# Reshaping a minibinder for a HEAT repeat protein

The surface this binder covers is made of helices and neighbouring loops, with nonpolar side chains lying among polar and charged ones. It belongs to a HEAT repeat domain-containing protein from a Gemmatimonadota bacterium, and the sequence shown may be just one domain.

Target sequence: MSRAFIKEDHDEPTPKYQLPDPESSYYKEAAAWALIQGADQGDSRSAELATSYRWGDPTLASCVLSILKEAETSGEDRVAQLARRFLKATRQSESP

The starting design is a helical minibinder of 64 residues: SEEAAEAFLAYLARRYGGRTARWIRIMYRYLRRRIEERGEKPSEEAERELREFLRSFAALLARR

A model of the two together, with the target as the first chain:
Amino acid sequence: MSRAFIKEDHDEPTPKYQLPDPESSYYKEAAAWALIQGADQGDSRSAELATSYRWGDPTLASCVLSILKEAETSGEDRVAQLARRFLKATRQSESP
Amino acid sequence: SEEAAEAFLAYLARRYGGRTARWIRIMYRYLRRRIEERGEKPSEEAERELREFLRSFAALLARR
């Protein structure tokens, strides 16, 4: 089969991230990680579509804060930088 | 189970590179801590699901 335009391959974004069941007790945590990876790859839109959360969503703030603490403890500068950007965005969503 | 986690992480480091494995190590520690804080005993199926999630994530990280 050629690379013809097939509805499932083109119209519906193929999820880049395999997330756990949305009813999973750690779904929010998995979604927070997916958003951070999307930002690292310069493609936050794909992560937002896959998770149904926007960058800076306050409902993920506690998850991302924990990620930041873990990254700082582990010396992972890139993860920590992205987590701080997320948390800053949660504050900017409060300001016009 | 800690020995199994280290073997899994070592495998990822060889297959996808050390940078990918370090990201996955942080994710693993975070998710394990959250499960333990809930006081739940992870089933073998839940631990397998977590590893499969982390493995698929490692493959995505390694692509770019």

Each step mutates the incumbent, meaning the best binder so far, and is judged against it. All structures and effects on binding come from computation rather than experiment, so they may be mistaken.

## 1. Y30F+L60V

What happens when the binder loses a hydroxyl in helix 2 and shortens a leucine in helix 3, through Y30F+L60V?

Result: The pair is predicted to improve binding greatly and becomes the incumbent. Binder F30 gives up tyrosine's hydrogen bond to the target's C63 backbone and its contact with W33, packing against E29, C63, S66 and I67. Binder V60 stays on target K16 and Y17 and adds a backbone hydrogen bond to Q41. Trimmer side chains may let the helices settle better, but neither mutation can be credited alone.

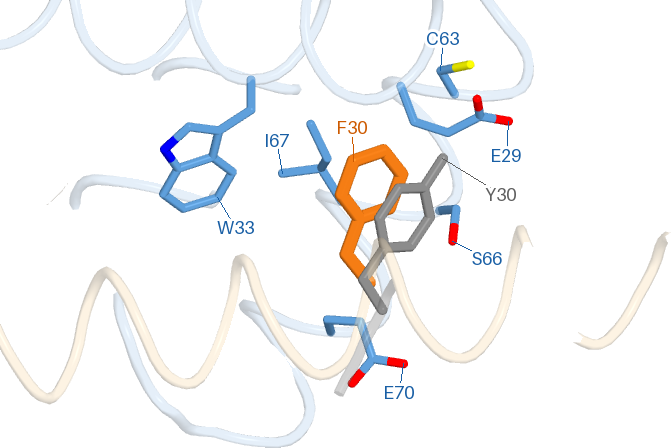
Y30F, with the old side chain in gray, the new one in orange and target residues, including W33, C63 and I67, in blue. In every panel, a dashed line is a polar contact in that particular model; the text counts only contacts that most of the models share.

## 2. F53M

How does F53M, which trades a rigid ring in helix 3 for a flexible chain, affect the binder?

Result: Binding is predicted to improve, and F53M is carried forward. The phenylalanine lies against target L19, P20 and A30; methionine keeps P20 and A30 and exchanges L19 for Y26, which binder L50 now reaches too. A nonpolar chain that can bend probably follows this junction of loop and helix more closely.

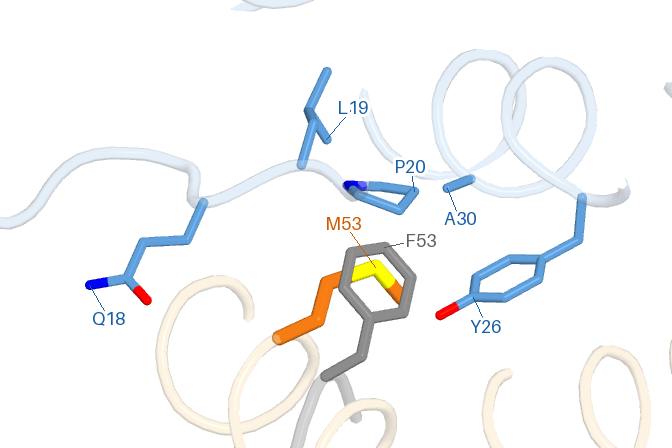
F53M beside target L19, P20, Y26 and A30.

## 3. F57Y

Does adding a hydroxyl to a ring in helix 3, F57Y, make a difference?

Result: Predicted binding is about the same, so the incumbent stays. Binder Y57 retains the packing on target Y17, W33 and A34, gains a hydrogen bond to the A30 backbone and loses touch with L19. The new bond may only repay the cost of taking the hydroxyl out of water.

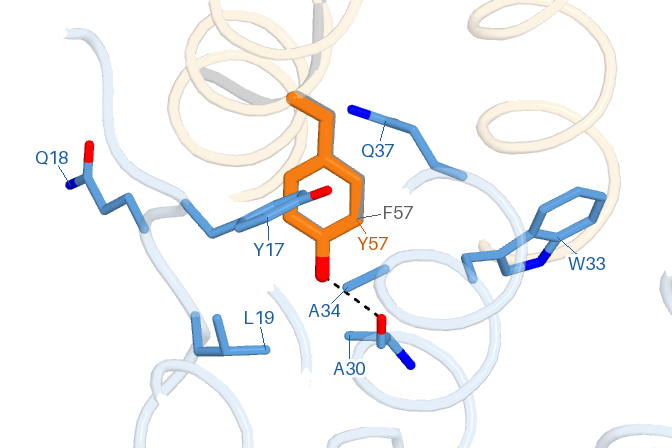
F57Y among target Y17, L19, A30, W33 and A34.

## 4. F30D

What follows when F30D puts a short acid in place of a ring in helix 2?

Result: This mutation is predicted to impair binding and is dropped. Binder D30 hydrogen-bonds to target W33 and S66, but no longer covers E29 and I67. The lost packing, together with a negative charge near target E29 and E70, plausibly outweighs the new bonds.

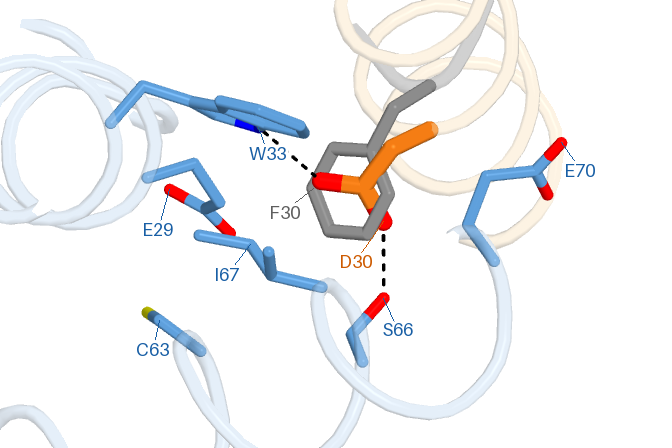
F30D with target E29, W33, S66, I67 and E70.

## 5. E40R

What does reversing a charge in a binder loop, E40R, do?

Result: It leaves predicted binding essentially unchanged and is not kept. The glutamate forms a hydrogen bond with target S25, whereas arginine finds no lasting partner. That bond seems to be worth little, as is common where water can substitute.

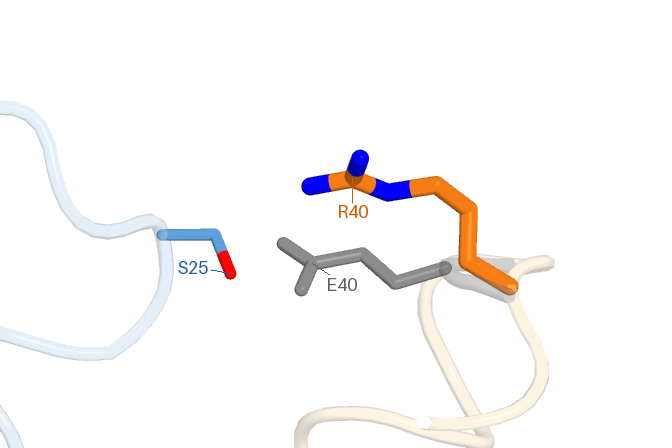
E40R near target S25.

## 6. R19K+L61I

How do two conservative swaps, R19K+L61I in helices 2 and 3, fare?

Result: Together they are predicted to impair binding, and the incumbent holds. Binder R19 has a salt bridge to target D40 that the shorter lysine does not sustain. Binder I61 keeps the packing on target Q37 and the backbone hydrogen bond to Q41, but stops packing against Q41. Either loss could matter: preserving charge or size does not preserve reach and shape.

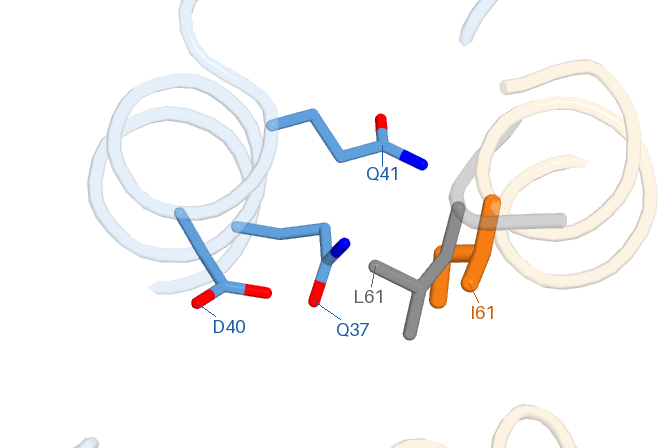
L61I beside target Q37, D40 and Q41.

## 7. V60Q

What if V60Q makes a small nonpolar residue in helix 3 longer and polar?

Result: Little change in binding is predicted, and valine remains. Binder V60 rests on target P15, K16 and Y17, while glutamine keeps only the backbone hydrogen bond to Q41. Either this packing contributes little, or rearranged contacts around binder W23 and I26 make up for it.

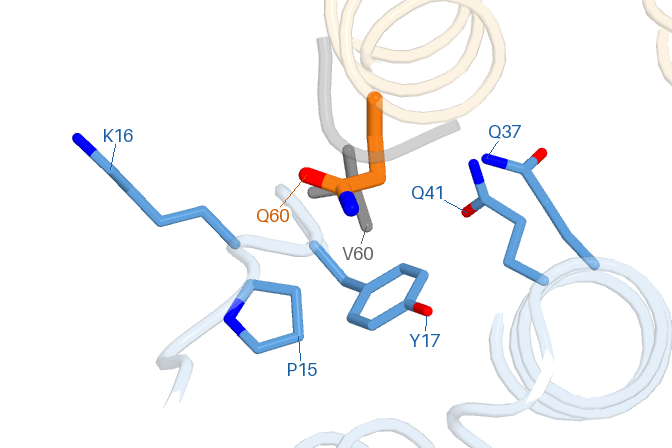
V60Q with target P15, K16, Y17 and Q41.

## 8. R29I+R33I

What comes of turning two helix 2 arginines into isoleucines, R29I+R33I?

Result: The pair is predicted to impair binding severely and is discarded. Binder R33 loses its salt bridge to target E70, and both isoleucines merely graze that glutamate. Binder R29 has only glancing contacts beforehand, so the broken bridge is the likelier cause, though this step cannot separate the mutations.

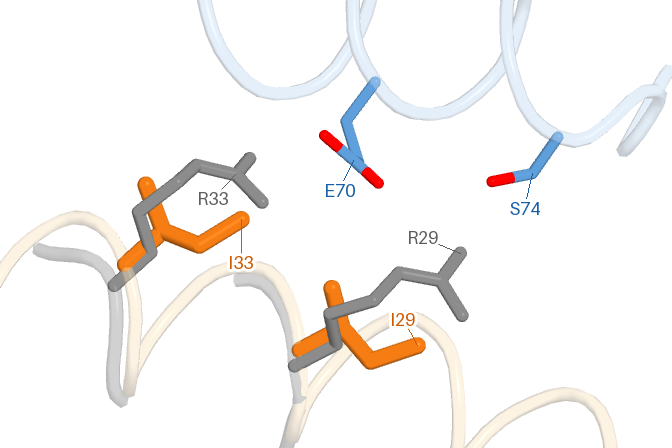
R29I+R33I opposite target E70 and S74.

## 9. R63Q

How does the binder respond when R63Q removes a charge from its C-terminal tail?

Result: Predicted binding holds steady, and the incumbent is unchanged. Glutamine still touches target P15 but gives up arginine's salt bridge to D43. An ion pair at a chain end may be too mobile and exposed to add much.

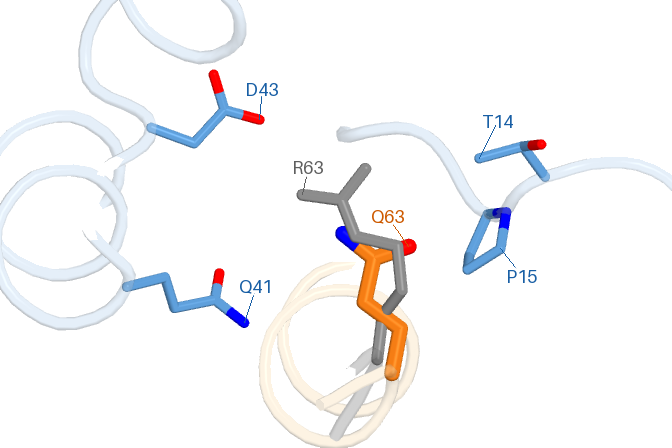
R63Q near target T14, P15 and D43.

## 10. I26E+E40N

What is the effect of I26E+E40N, which adds an acid to helix 2 and removes one from the following loop?

Result: Binding is predicted to stay much as it is, and neither mutation is adopted. Binder E26 keeps isoleucine's packing on target W33 and E76 and adds hydrogen bonds to S74 and the A71 backbone. These may offset repulsion from the target's nearby E70 and E76. Binder N40 lets go of target S25.

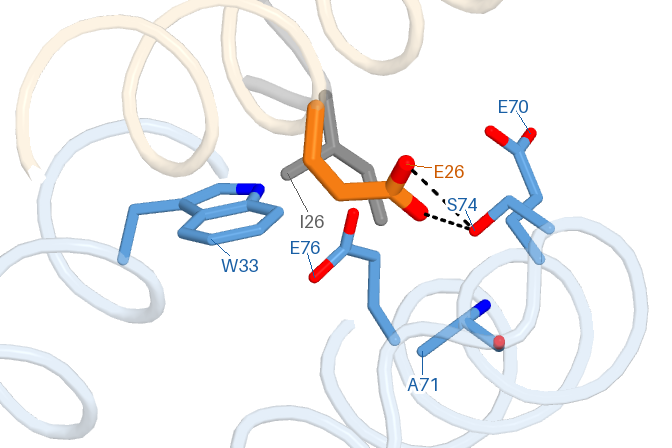
I26E among target W33, E70, A71, S74 and E76.

## 11. T20R+S56H

What happens when T20R+S56H enlarges a small polar residue in each of helices 2 and 3?

Result: The combination is predicted to impair binding sharply and is set aside. Binder position 20 has no stable contact with the target before or after. Binder S56 hydrogen-bonds to the backbone of target Q18, and histidine still bonds to and packs against that residue. Losing the backbone geometry could matter, but the contacts do not explain so large an effect.

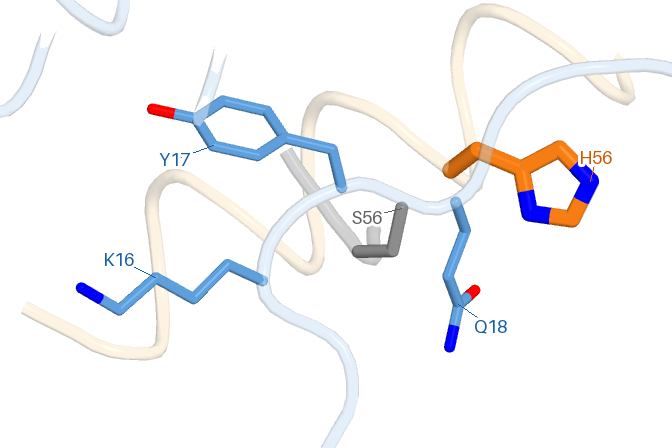
S56H beside target K16, Y17 and Q18.

## 12. M53R

Arginine is long and flexible like methionine, but charged; how does M53R in helix 3 turn out?

Result: It is predicted to impair binding greatly, so methionine stays. The mutant cannot be placed reliably on the target, leaving no new contacts to interpret. Binder M53 sits against target P20, Y26 and A30, a largely nonpolar patch that probably accommodates a charge poorly.

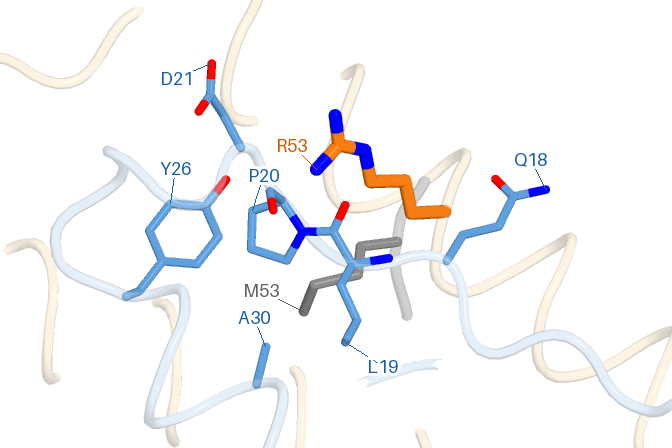
M53R with target P20, Y26 and A30.

## 13. I26L+M27A

What does I26L+M27A achieve by moving a branch point and shortening its neighbour in helix 2?

Result: The pair is predicted to improve binding and gives the new incumbent. Binder L26 retains isoleucine's contacts with target W33, E70, A71 and E76 and extends to V79. Binder A27 still touches target W33 but releases Q37, while binder W23 gains target W33 and R78 and loses I36. The cluster may fit together better, with each mutation's share unknown.

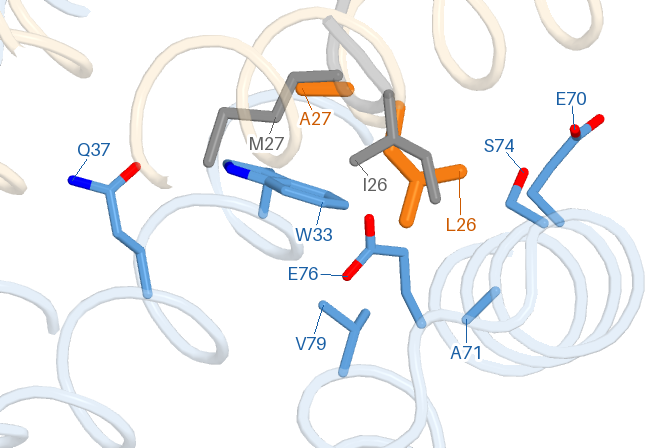
I26L+M27A against target W33, Q37, E76 and V79.

## 14. L26K+S56E

How does the design fare with a new base in helix 2 and a new acid in helix 3, L26K+S56E?

Result: These mutations are predicted to impair binding heavily and are rejected. Binder K26 loses leucine's contacts with target E70 and A71 and forms no salt bridge despite its acidic surroundings. Binder E56 spreads over target Q18, L19 and P20 but lacks serine's bond to the Q18 backbone. The whole binder shifts, and its R22 and R29 lose their bridges to target E76 and E70. Either mutation could drive that movement.

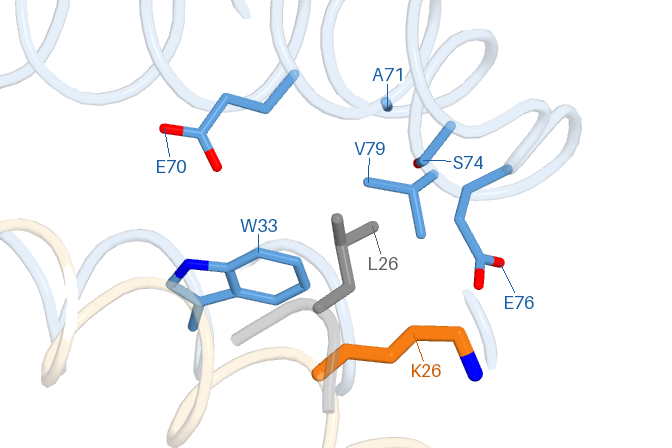
L26K among target W33, E70, E76 and V79.

## 15. F30L

What changes when F30L keeps this helix 2 position nonpolar but makes it aliphatic?

Result: Leucine is predicted to impair binding greatly, and phenylalanine is retained. Binder L30 holds target S66 and I67 and picks up E70, but leaves E29 and C63. Binder R34 also loses its hydrogen bonds to target S62 and S66. A flat ring may suit this surface in a way that hydrophobicity alone cannot.

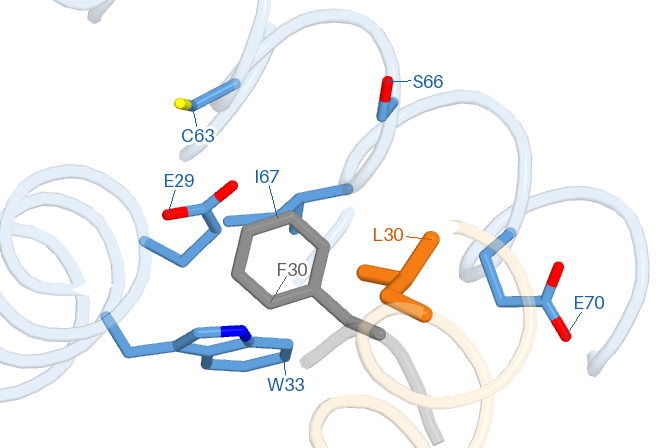
F30L with target E29, C63, S66, I67 and E70.

## 16. F30W

How does a larger ring system at the same position, F30W, compare?

Result: No appreciable change in binding is predicted, so the incumbent stands. Binder W30 keeps target E29, S66 and I67, exchanges C63 for W33 and E70, and hydrogen-bonds to S66. Meanwhile binder R34 loses its bonds to target S62 and S66, so gains and losses may cancel.

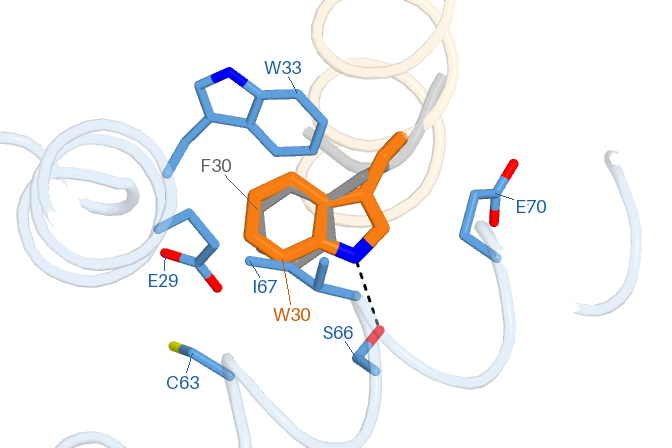
F30W with target E29, W33, S66, I67 and E70.

## What this target wants

The best design carries I26L+M27A+Y30F+F53M+L60V. It is predicted to bind far better than the starting design, and its interface is modelled with confidence.

Final sequence: SEEAAEAFLAYLARRYGGRTARWIRLAYRFLRRRIEERGEKPSEEAERELREMLRSFAAVLARR

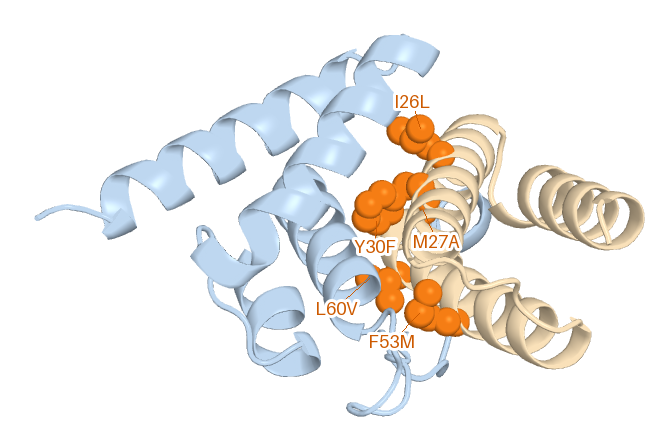
The final complex, with the target in pale blue, the binder in pale orange and side chains that differ from the start as orange spheres.

The predictions favor a nonpolar core around target W33, formed by binder W23, L26, A27 and F57, with L26 and A27 supported only as a pair. At binder position 30 they favor an aromatic ring: phenylalanine and tryptophan fare alike, while aspartate falls short and leucine more so. At position 53 they prefer flexible, uncharged methionine to phenylalanine, and strongly disfavor arginine.

Around this core, the favored design meets the target's acids with arginines: binder R19 pairs with target D40, R22 with E76, R29 and R33 with E70, and R34 and R38 with E29. Binder positions 40, 60 and 63 appear more forgiving, and position 57 accepts tyrosine.

The predictions argue against making binder R29 and R33 both nonpolar, and against R19K+L61I. They also suggest keeping the small serine at 56 and avoiding lysine at 26, although that evidence comes from paired mutations, and glutamate at 26 is tolerated in another pair. Overall, they favor side chains shaped to their sites, and give little reward for simply adding a hydrogen bond.